The target is the bacterial addiction module toxin RelE: MKAWGVQIGQSAARKLRKLDPQITRELLLYVQGVADSGNPRSKGKPLEGDMAGLWRYRVRDWRVIVLIEDHIITITVIDVGHRSEIYRK

The starting binder is a nanobody, numbered sequentially along its chain: QVQLQESGGGLVQPGGSLRLSCAASGSISDINSMGWYRQAPGKQRELVAAISNNGRTNYADSVKGRFTISRDNAKNTVYLQMNSLKPEDTAVYYCTARLAYRPYDYWGQGTQVTVSS

Structure prediction before any mutation:
């Protein structure tokens, strides 16, 4: 089983720093847990349309948009937000 | 929107070294990872090495210990140091970049590496 890593995109990092620290911790622990499972697609769903090729996890009312890159065994958090804001580019 | 320009290919003797460079330009703020693939005549294109924005790397088993990928974030340039080259490393080497919001990679035009006596 390969060890998946988690990294945070620059835009997502800025958003996470503005959130309640408890929410930020919960979102990142969720993504790290998925990475630790060794199967980043075991949870969540693929996105469609303009965001095709990305993956989405749901943590209560929050969404975490990620890029799963098998070739470097890395989950990158691209965007986070409450469901009303998650589709901004 | 992203342009990739490879350089550094050429002819080298077995056991020799080459350093490939790939400079990215255009809408580069969205690049999430960069890497190198290669394709020899009659073969499928294969991953050689890749590096993420945060420095995570991956290598094909056939090049581990001989090739090193690195990135200069200030220049948006990725390098592939190729040591102990073998005839089987002969291929066209393509630089790639993956954007955060795109379903596919951008590709350079390729640079030929030939390892021959």
């Amino acid at each position: 089983m390969k060890a998946w890593g988690v990294q945070i995109g620059q835009s997502a990092a800025r958003k996470l720093r503005k959130l309640d620290p408890q929410i930020t911790r919960e979102l990142l622990l969720y993504v790290q847990g998925v990475a630790d499972s060794g199967n980043p697609r075991s949870k969540g769903k693929p996105l469609e349309g303009d965001m095709a090729g990305l993956w989405r996890y749901r943590v209560r009312d929050w969404r975490v948009i990620v890029l799963i890159e098998d070739h470097i065994i890395t989950i990158t958090v691209i965007d986070v937000g409450h469901r009303s804001e998650i589709y901004r580019k | 929107q992203v342009q990739l320009q490879e350089s550094g290919g050429g002819l080298v003797q077995p056991g020799g070294s080459l350093r490939l460079s790939c400079a990215a330009s255009g809408s580069i703020s969205d690049i999430n990872s960069m890497g190198w693939y290669r394709q020899a005549p009659g073969k499928q294109r294969e991953l050689v090495a890749a590096i993420s924005n945060n420095g995570r790397t991956n290598y094909a088993d056939s090049v581990k210990g001989r090739f090193t990928i690195s990135r200069d974030n200030a220049k948006n340039t990725v390098y592939l140091q190729m040591n102990s080259l073998k005839p089987e490393d002969t291929a066209v080497y393509y630089c790639t970049a993956r954007l955060a919001y795109r379903p596919y990679d951008y590709w350079g035009q390729g640079t030929q590496v030939t390892v021959s006596s």

All structures and binding effects here are computed, and it would take experiments to confirm them.

Is binding impaired by N58R?

Result: Yes, it is predicted to weaken. The binder's Asn58, in CDR2, hydrogen bonds to the backbone of the target's His71 and rests against Ile72 and Ile73. With arginine there, no reliable pose emerges. A short amide can meet a backbone at close range, and a long, charged side chain probably cannot reproduce that geometry.

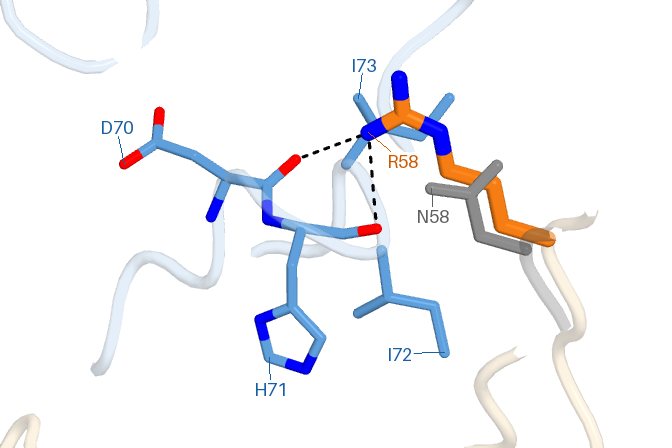
N58R beside the target's His71, Ile72 and Ile73, with the old side chain in gray, the new one in orange and target residues in blue. These views use one predicted model apiece and draw its polar contacts as dashes; the text counts only contacts that most of the models share.

Would the binder bind better or worse after S52Q?

Result: Worse, according to the prediction. Ser52 in the binder's CDR2 makes a hydrogen bond to Gln7, on a strand of the target. Glutamine can also form hydrogen bonds, yet this variant cannot be placed with confidence. Its extra length may be too much for a gap that a small hydroxyl side chain already spans.

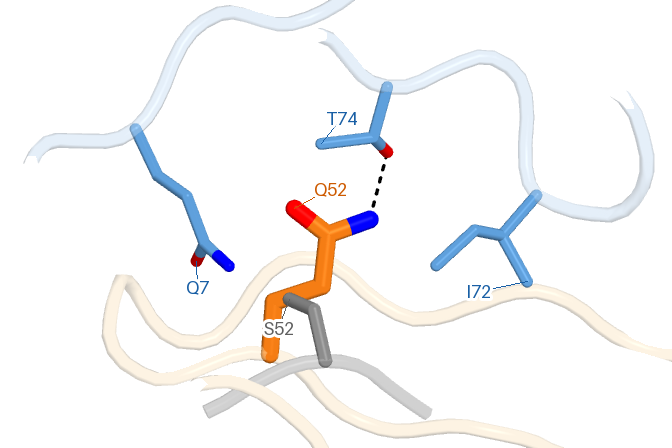
S52Q with the target's Gln7, Ile72 and Thr74.

What verdict would you give S52T for binding the target?

Result: Favourable; predicted binding goes up. The binder's Thr52 keeps the hydrogen bond that serine made to the target's Gln7, and it also packs against Gln7, Ile72 and Thr74. Threonine is serine with an added methyl group, so it seems to fill spare room without giving up the polar contact. S52T joins the running best.

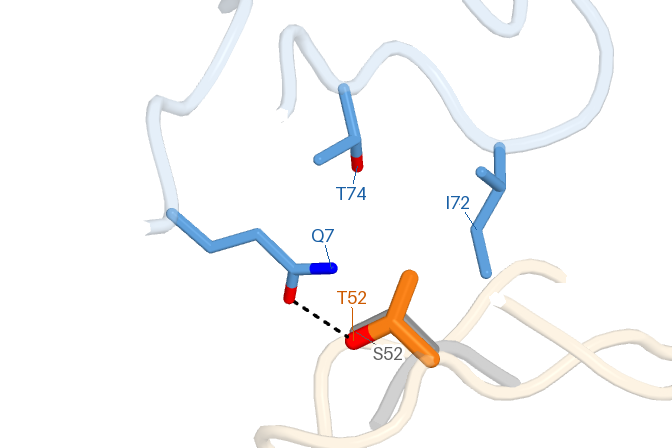
S52T with the target's Gln7, Ile72 and Thr74.

Is binding impaired by A100L?

Result: Yes, and the predicted loss is large. Ala100, in the binder's CDR3, only grazes the target's Leu54, Leu67 and Ile78. Those hydrophobic neighbours might seem to invite a leucine, but the variant has no dependable pose. Perhaps the space is too shallow, or the larger residue disturbs the shape of CDR3.

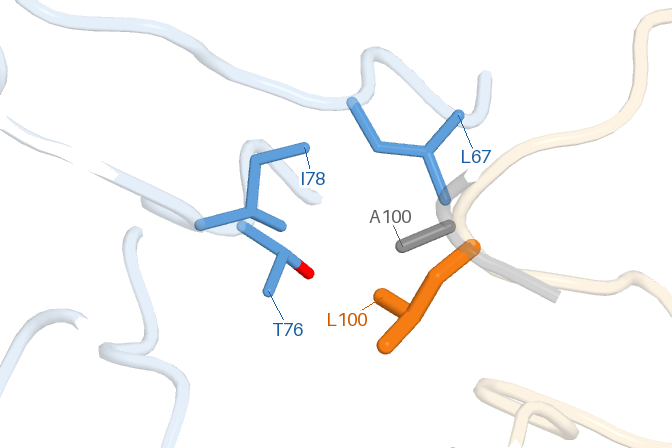
A100L near the target's Leu67, Thr76 and Ile78.

Does the binder bind better or worse after T52I?

Result: Worse, the prediction suggests. Like threonine, the binder's Ile52 packs against the target's Gln7, Ile72 and Thr74, but it has no hydroxyl to bond with Gln7. Elsewhere, the binder's Asn54 gains a backbone hydrogen bond to Gln7 and its Arg56 bonds to the backbone of Ile72, while its Tyr101 loses contact with the target's Leu54. Packing alone appears insufficient at position 52, and threonine stays.

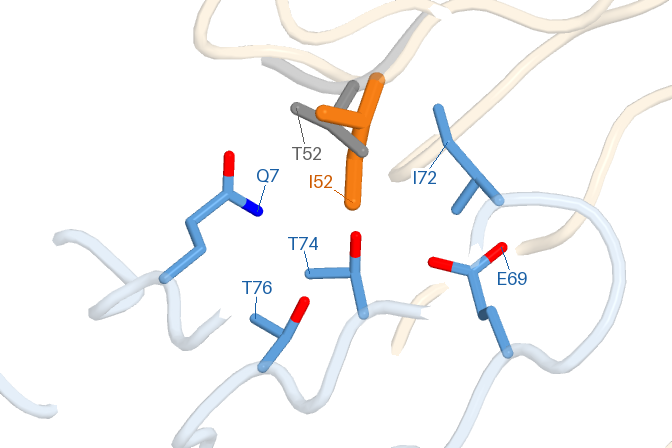
T52I among the target's Gln7, Ile72 and Thr74.

What is the verdict on T57N?

Result: Favourable; binding is expected to rise. Thr57 in the binder's CDR2 makes only glancing contact with the target's Ile72. Asn57 instead hydrogen bonds to the target's Lys2 through both its backbone and its side chain. An amide oxygen is a good partner for lysine, and this new link near the target's N-terminus plausibly explains the gain. The running best is now S52T/T57N.

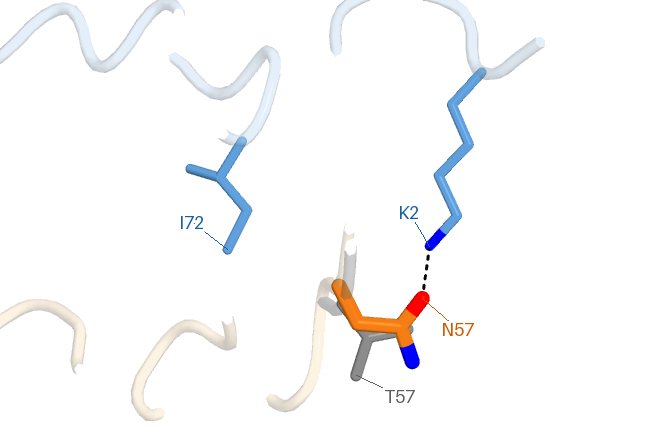
T57N with the target's Lys2 and Ile72.

Does N58A impair binding?

Result: Yes, severely in the prediction. The binder's Ala58 still touches the target's Ile72, but it cannot make asparagine's hydrogen bond to the His71 backbone. The binder's Asn57 also loses its backbone bond to the target's Lys2, and the binder's Lys64 comes close to that same positively charged residue. Since shrinking position 58 hurts, as lengthening it did, the amide itself probably matters.

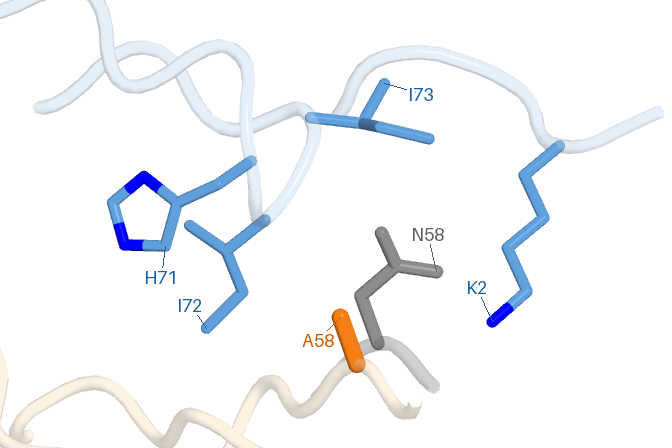
N58A with the target's Lys2, His71 and Ile72.

Would binding be better or worse with N58L?

Result: Much worse, as modelled. Leucine is close to asparagine in size and shape, but it cannot keep the bond from the binder's Asn58 to the target's His71 backbone. No convincing pose is found, even with the hydrophobic Ile72 of the target next door. This strengthens the inference that position 58 needs a polar group at just the right reach.

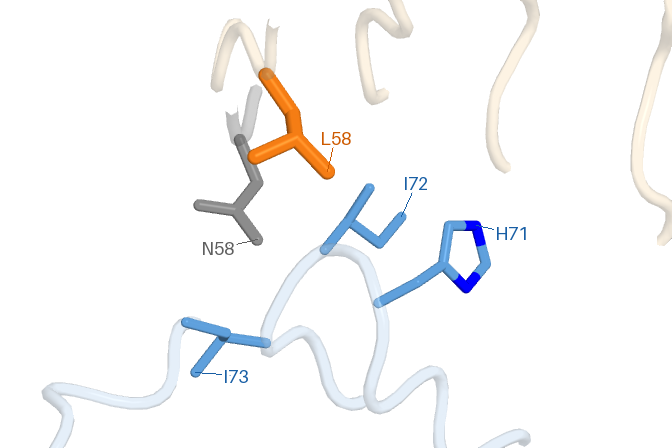
N58L beside the target's His71, Ile72 and Ile73.

How would you rate I51L for binding the target?

Result: Unfavourable; predicted binding goes down. Residue 51, in the binder's CDR2, only brushes the target's Ile72, whether it is isoleucine or leucine. The contacts do not explain the loss. This position usually faces into a nanobody's core, so different branching could shift the loop it supports.

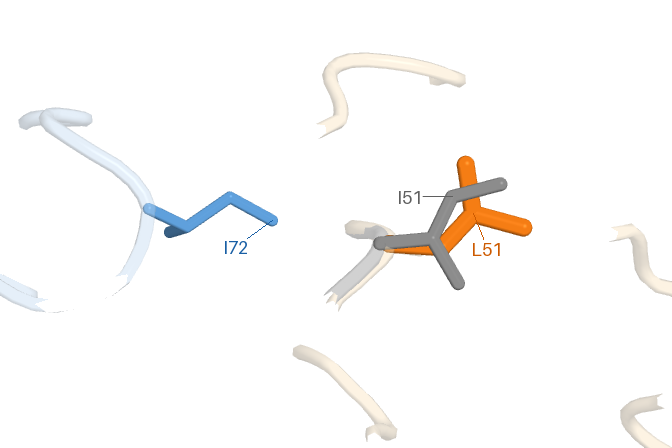
I51L near the target's Ile72.

Is binding impaired by S33F?

Result: Yes, a steep drop is predicted. Ser33 in the binder's CDR1 hydrogen bonds to Glu69 on a target strand, and the phenylalanine variant yields no trustworthy pose. The substitution removes a hydroxyl that suits a carboxylate and puts a bulky nonpolar ring in its place. Either change could be responsible.

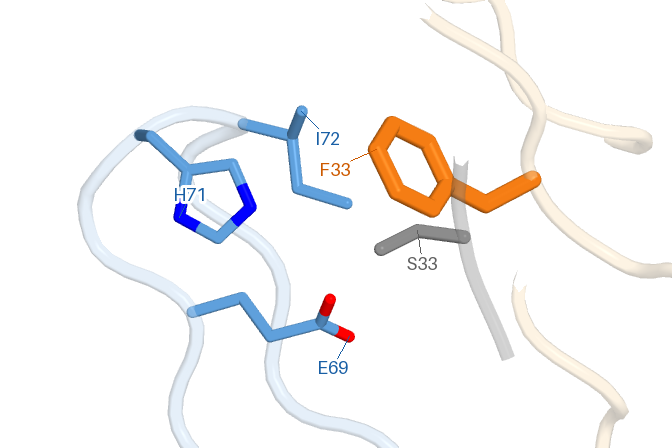
S33F with the target's Glu69, His71 and Ile72.

Would the binder fare better or worse after S33G?

Result: Far worse, by the computed estimate. Glycine leaves the binder's position 33 with no side chain to bond to the target's Glu69, and again the pose is uncertain. Crowding cannot be the cause here. The missing hydroxyl is the likelier shared explanation, though glycine may also loosen CDR1.

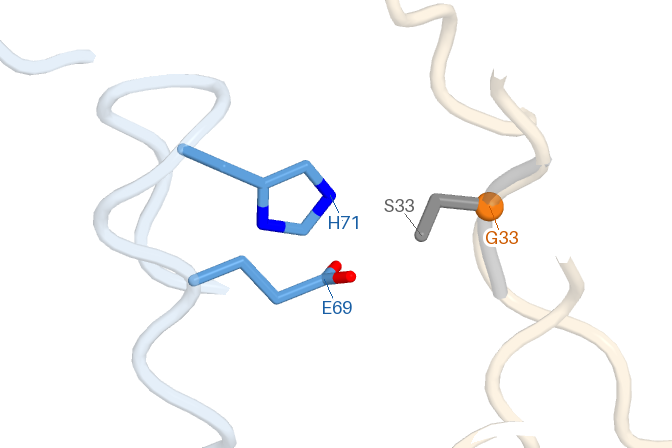
S33G laid onto the earlier design's pose, near the target's Glu69 and His71.

What verdict would you give N54H?

Result: Favourable; modelled binding improves. Asn54 in the binder's CDR2 packs against the target's Gln7 and hydrogen bonds to it. His54 keeps the packing but bonds instead to the backbone of the target's Ile8. Its ring offers a flat surface along with polar nitrogens, which may suit this stretch of strand. The gain comes even though the binder's Asn57 loses its backbone bond to the target's Lys2. The running best becomes S52T/N54H/T57N.

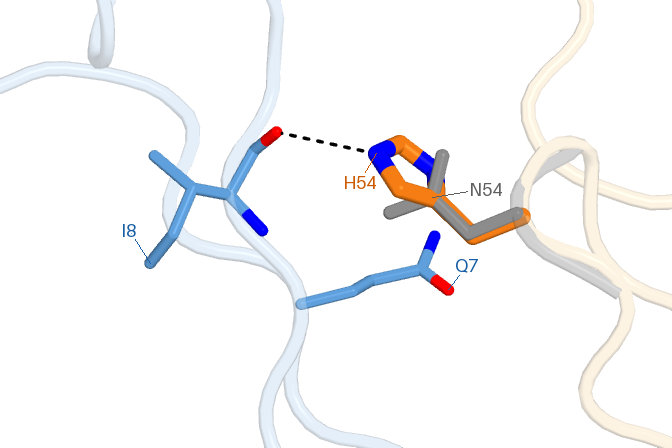
N54H with the target's Gln7 and Ile8.

Does binding suffer with P103G?

Result: Yes, it is expected to decline. Pro103 in the binder's CDR3 lightly touches the target's Ala52 and Gly53, while Gly103 lightly touches Gly53 and Leu67. Such faint contacts say little about the loss. Proline restrains a backbone and glycine frees it, so a floppier CDR3 is one possible cause.

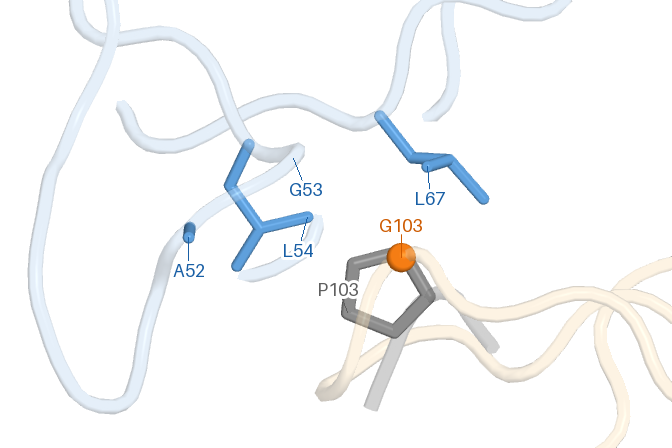
P103G near the target's Ala52, Gly53 and Leu67.

Is the binder better or worse off after T52Q?

Result: Much worse, the prediction says. The binder's Thr52 both bonds to the target's Gln7 and nestles against Gln7, Ile72 and Thr74. Glutamine gives no reliable pose, just as when it replaced serine. Taken with the isoleucine variant, this suggests that the position needs to be both compact and polar.

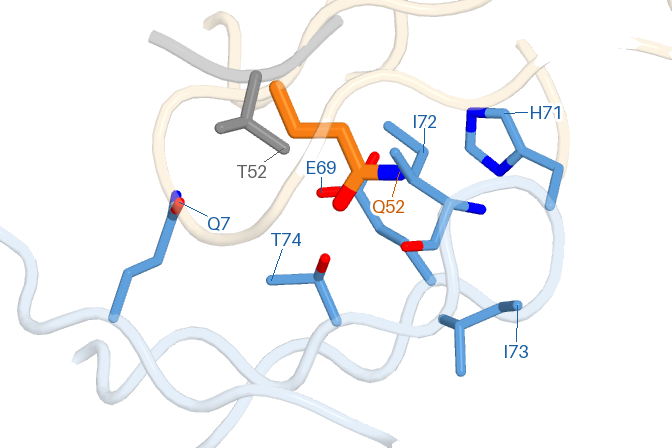
T52Q laid onto the earlier design's pose, with the target's Gln7, Ile72 and Thr74.

What is your verdict on R56Y for binding the target?

Result: Strongly unfavourable; predicted binding falls sharply. Arg56 in the binder's CDR2 lies against the target's Gly5 and Thr74, and hydrogen bonds to Thr74 and the backbone of Ile73. The tyrosine variant cannot be positioned with confidence. A rigid ring with a single hydroxyl probably cannot replace a flexible chain tipped with several hydrogen bond donors.

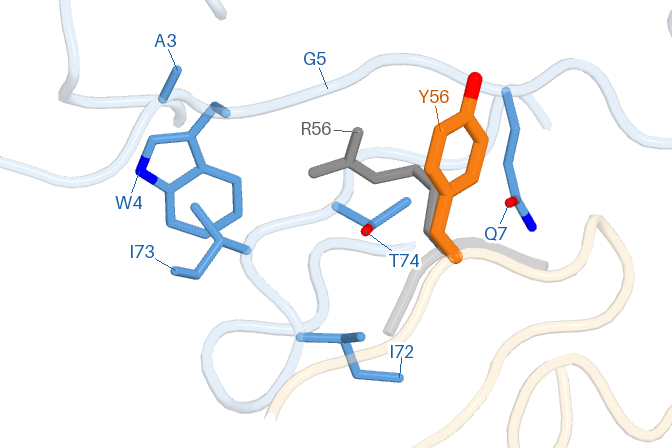
R56Y laid onto the earlier design's pose, with the target's Gly5, Ile73 and Thr74.

Is binding impaired by A50L?

Result: Yes, heavily, in the model. Ala50 in the binder's CDR2 sits against the target's Ile72, and with leucine the pose becomes uncertain. Both residues are nonpolar, so size is the likely problem. Alanine's methyl group already reaches Ile72, and a larger side chain may push the two surfaces apart.

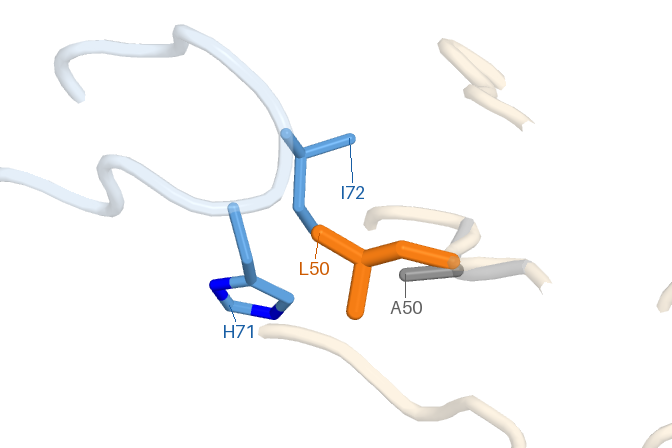
A50L laid onto the earlier design's pose, beside the target's His71 and Ile72.

Would the binder bind better or worse after R98L?

Result: Far worse, as computed. Arg98 in the binder's CDR3 rests on the target's Leu67 and Glu69, and the leucine variant has no well-defined pose. Arginine can lay its long hydrocarbon stem against a leucine while bringing positive charge near a glutamate. Leucine offers only nonpolar surface, which probably suits this mixed patch poorly.

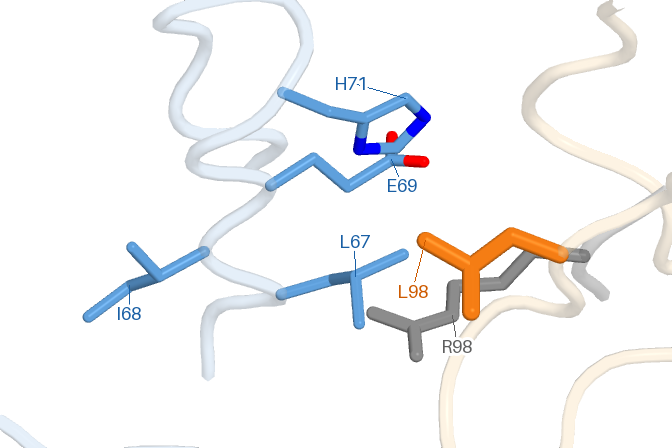
R98L laid onto the earlier design's pose, with the target's Leu67 and Glu69.

What verdict would you give S33V?

Result: Very unfavourable; binding is predicted to drop a long way. Valine is fairly small, but it cannot make the hydrogen bond from the binder's Ser33 to the target's Glu69, and no credible pose emerges. Phenylalanine, glycine and valine differ widely in size and all lack a hydroxyl, which points to that bond as the important feature.

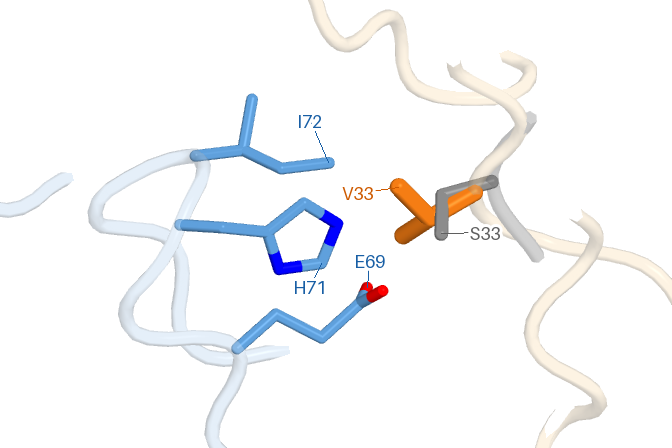
S33V laid onto the earlier design's pose, near the target's Glu69, His71 and Ile72.

The best design overall carries S52T/N54H/T57N: QVQLQESGGGLVQPGGSLRLSCAASGSISDINSMGWYRQAPGKQRELVAAITNHGRNNYADSVKGRFTISRDNAKNTVYLQMNSLKPEDTAVYYCTARLAYRPYDYWGQGTQVTVSS

It is predicted to bind far better than the starting nanobody, although its modelled interface is only moderately certain.

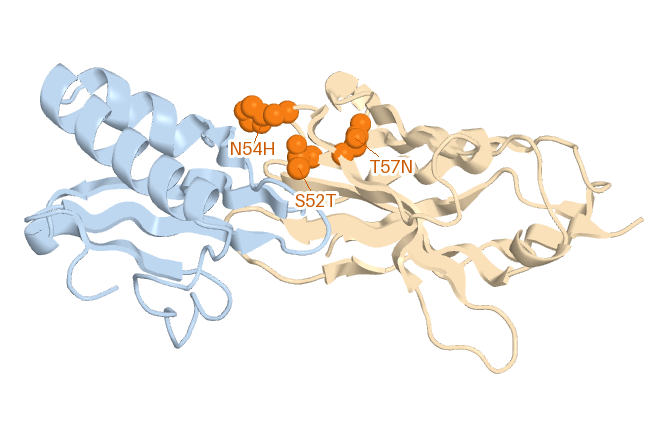
The whole final complex, with the target in pale blue, the binder in pale orange and the side chains that differ from the start as orange spheres.

Against RelE, the predictions favour a CDR2 that combines close packing with well-placed hydrogen bonds. Around the target's Gln7 and Ile8, that means a compact hydroxyl side chain at binder position 52, with threonine the best tried, and histidine at 54. The binder's Arg56 bonds to the target's Ile73 and Thr74, its small Ala50 fits against Ile72, and its Asn58 holds the His71 backbone. Asparagine is also favoured at binder position 57, though in the final model it is Asn58 that bonds to the target's Lys2.

The target's Glu69 appears to want polar partners, supplied by the binder's Ser33 and Asn32, with the binder's Arg98 lying across it and Leu67. The binder's Leu47 and Tyr101 add packing against the target's His71 and Ile78, but neither they nor Asn32 were varied.

The predictions argue against trading the binder's polar contacts for nonpolar ones, adding bulk at positions 50 and 100, or putting long side chains at 52 and 58. They also favour keeping the binder's Ile51 and Pro103, which make little contact with the target but may hold their loops in shape.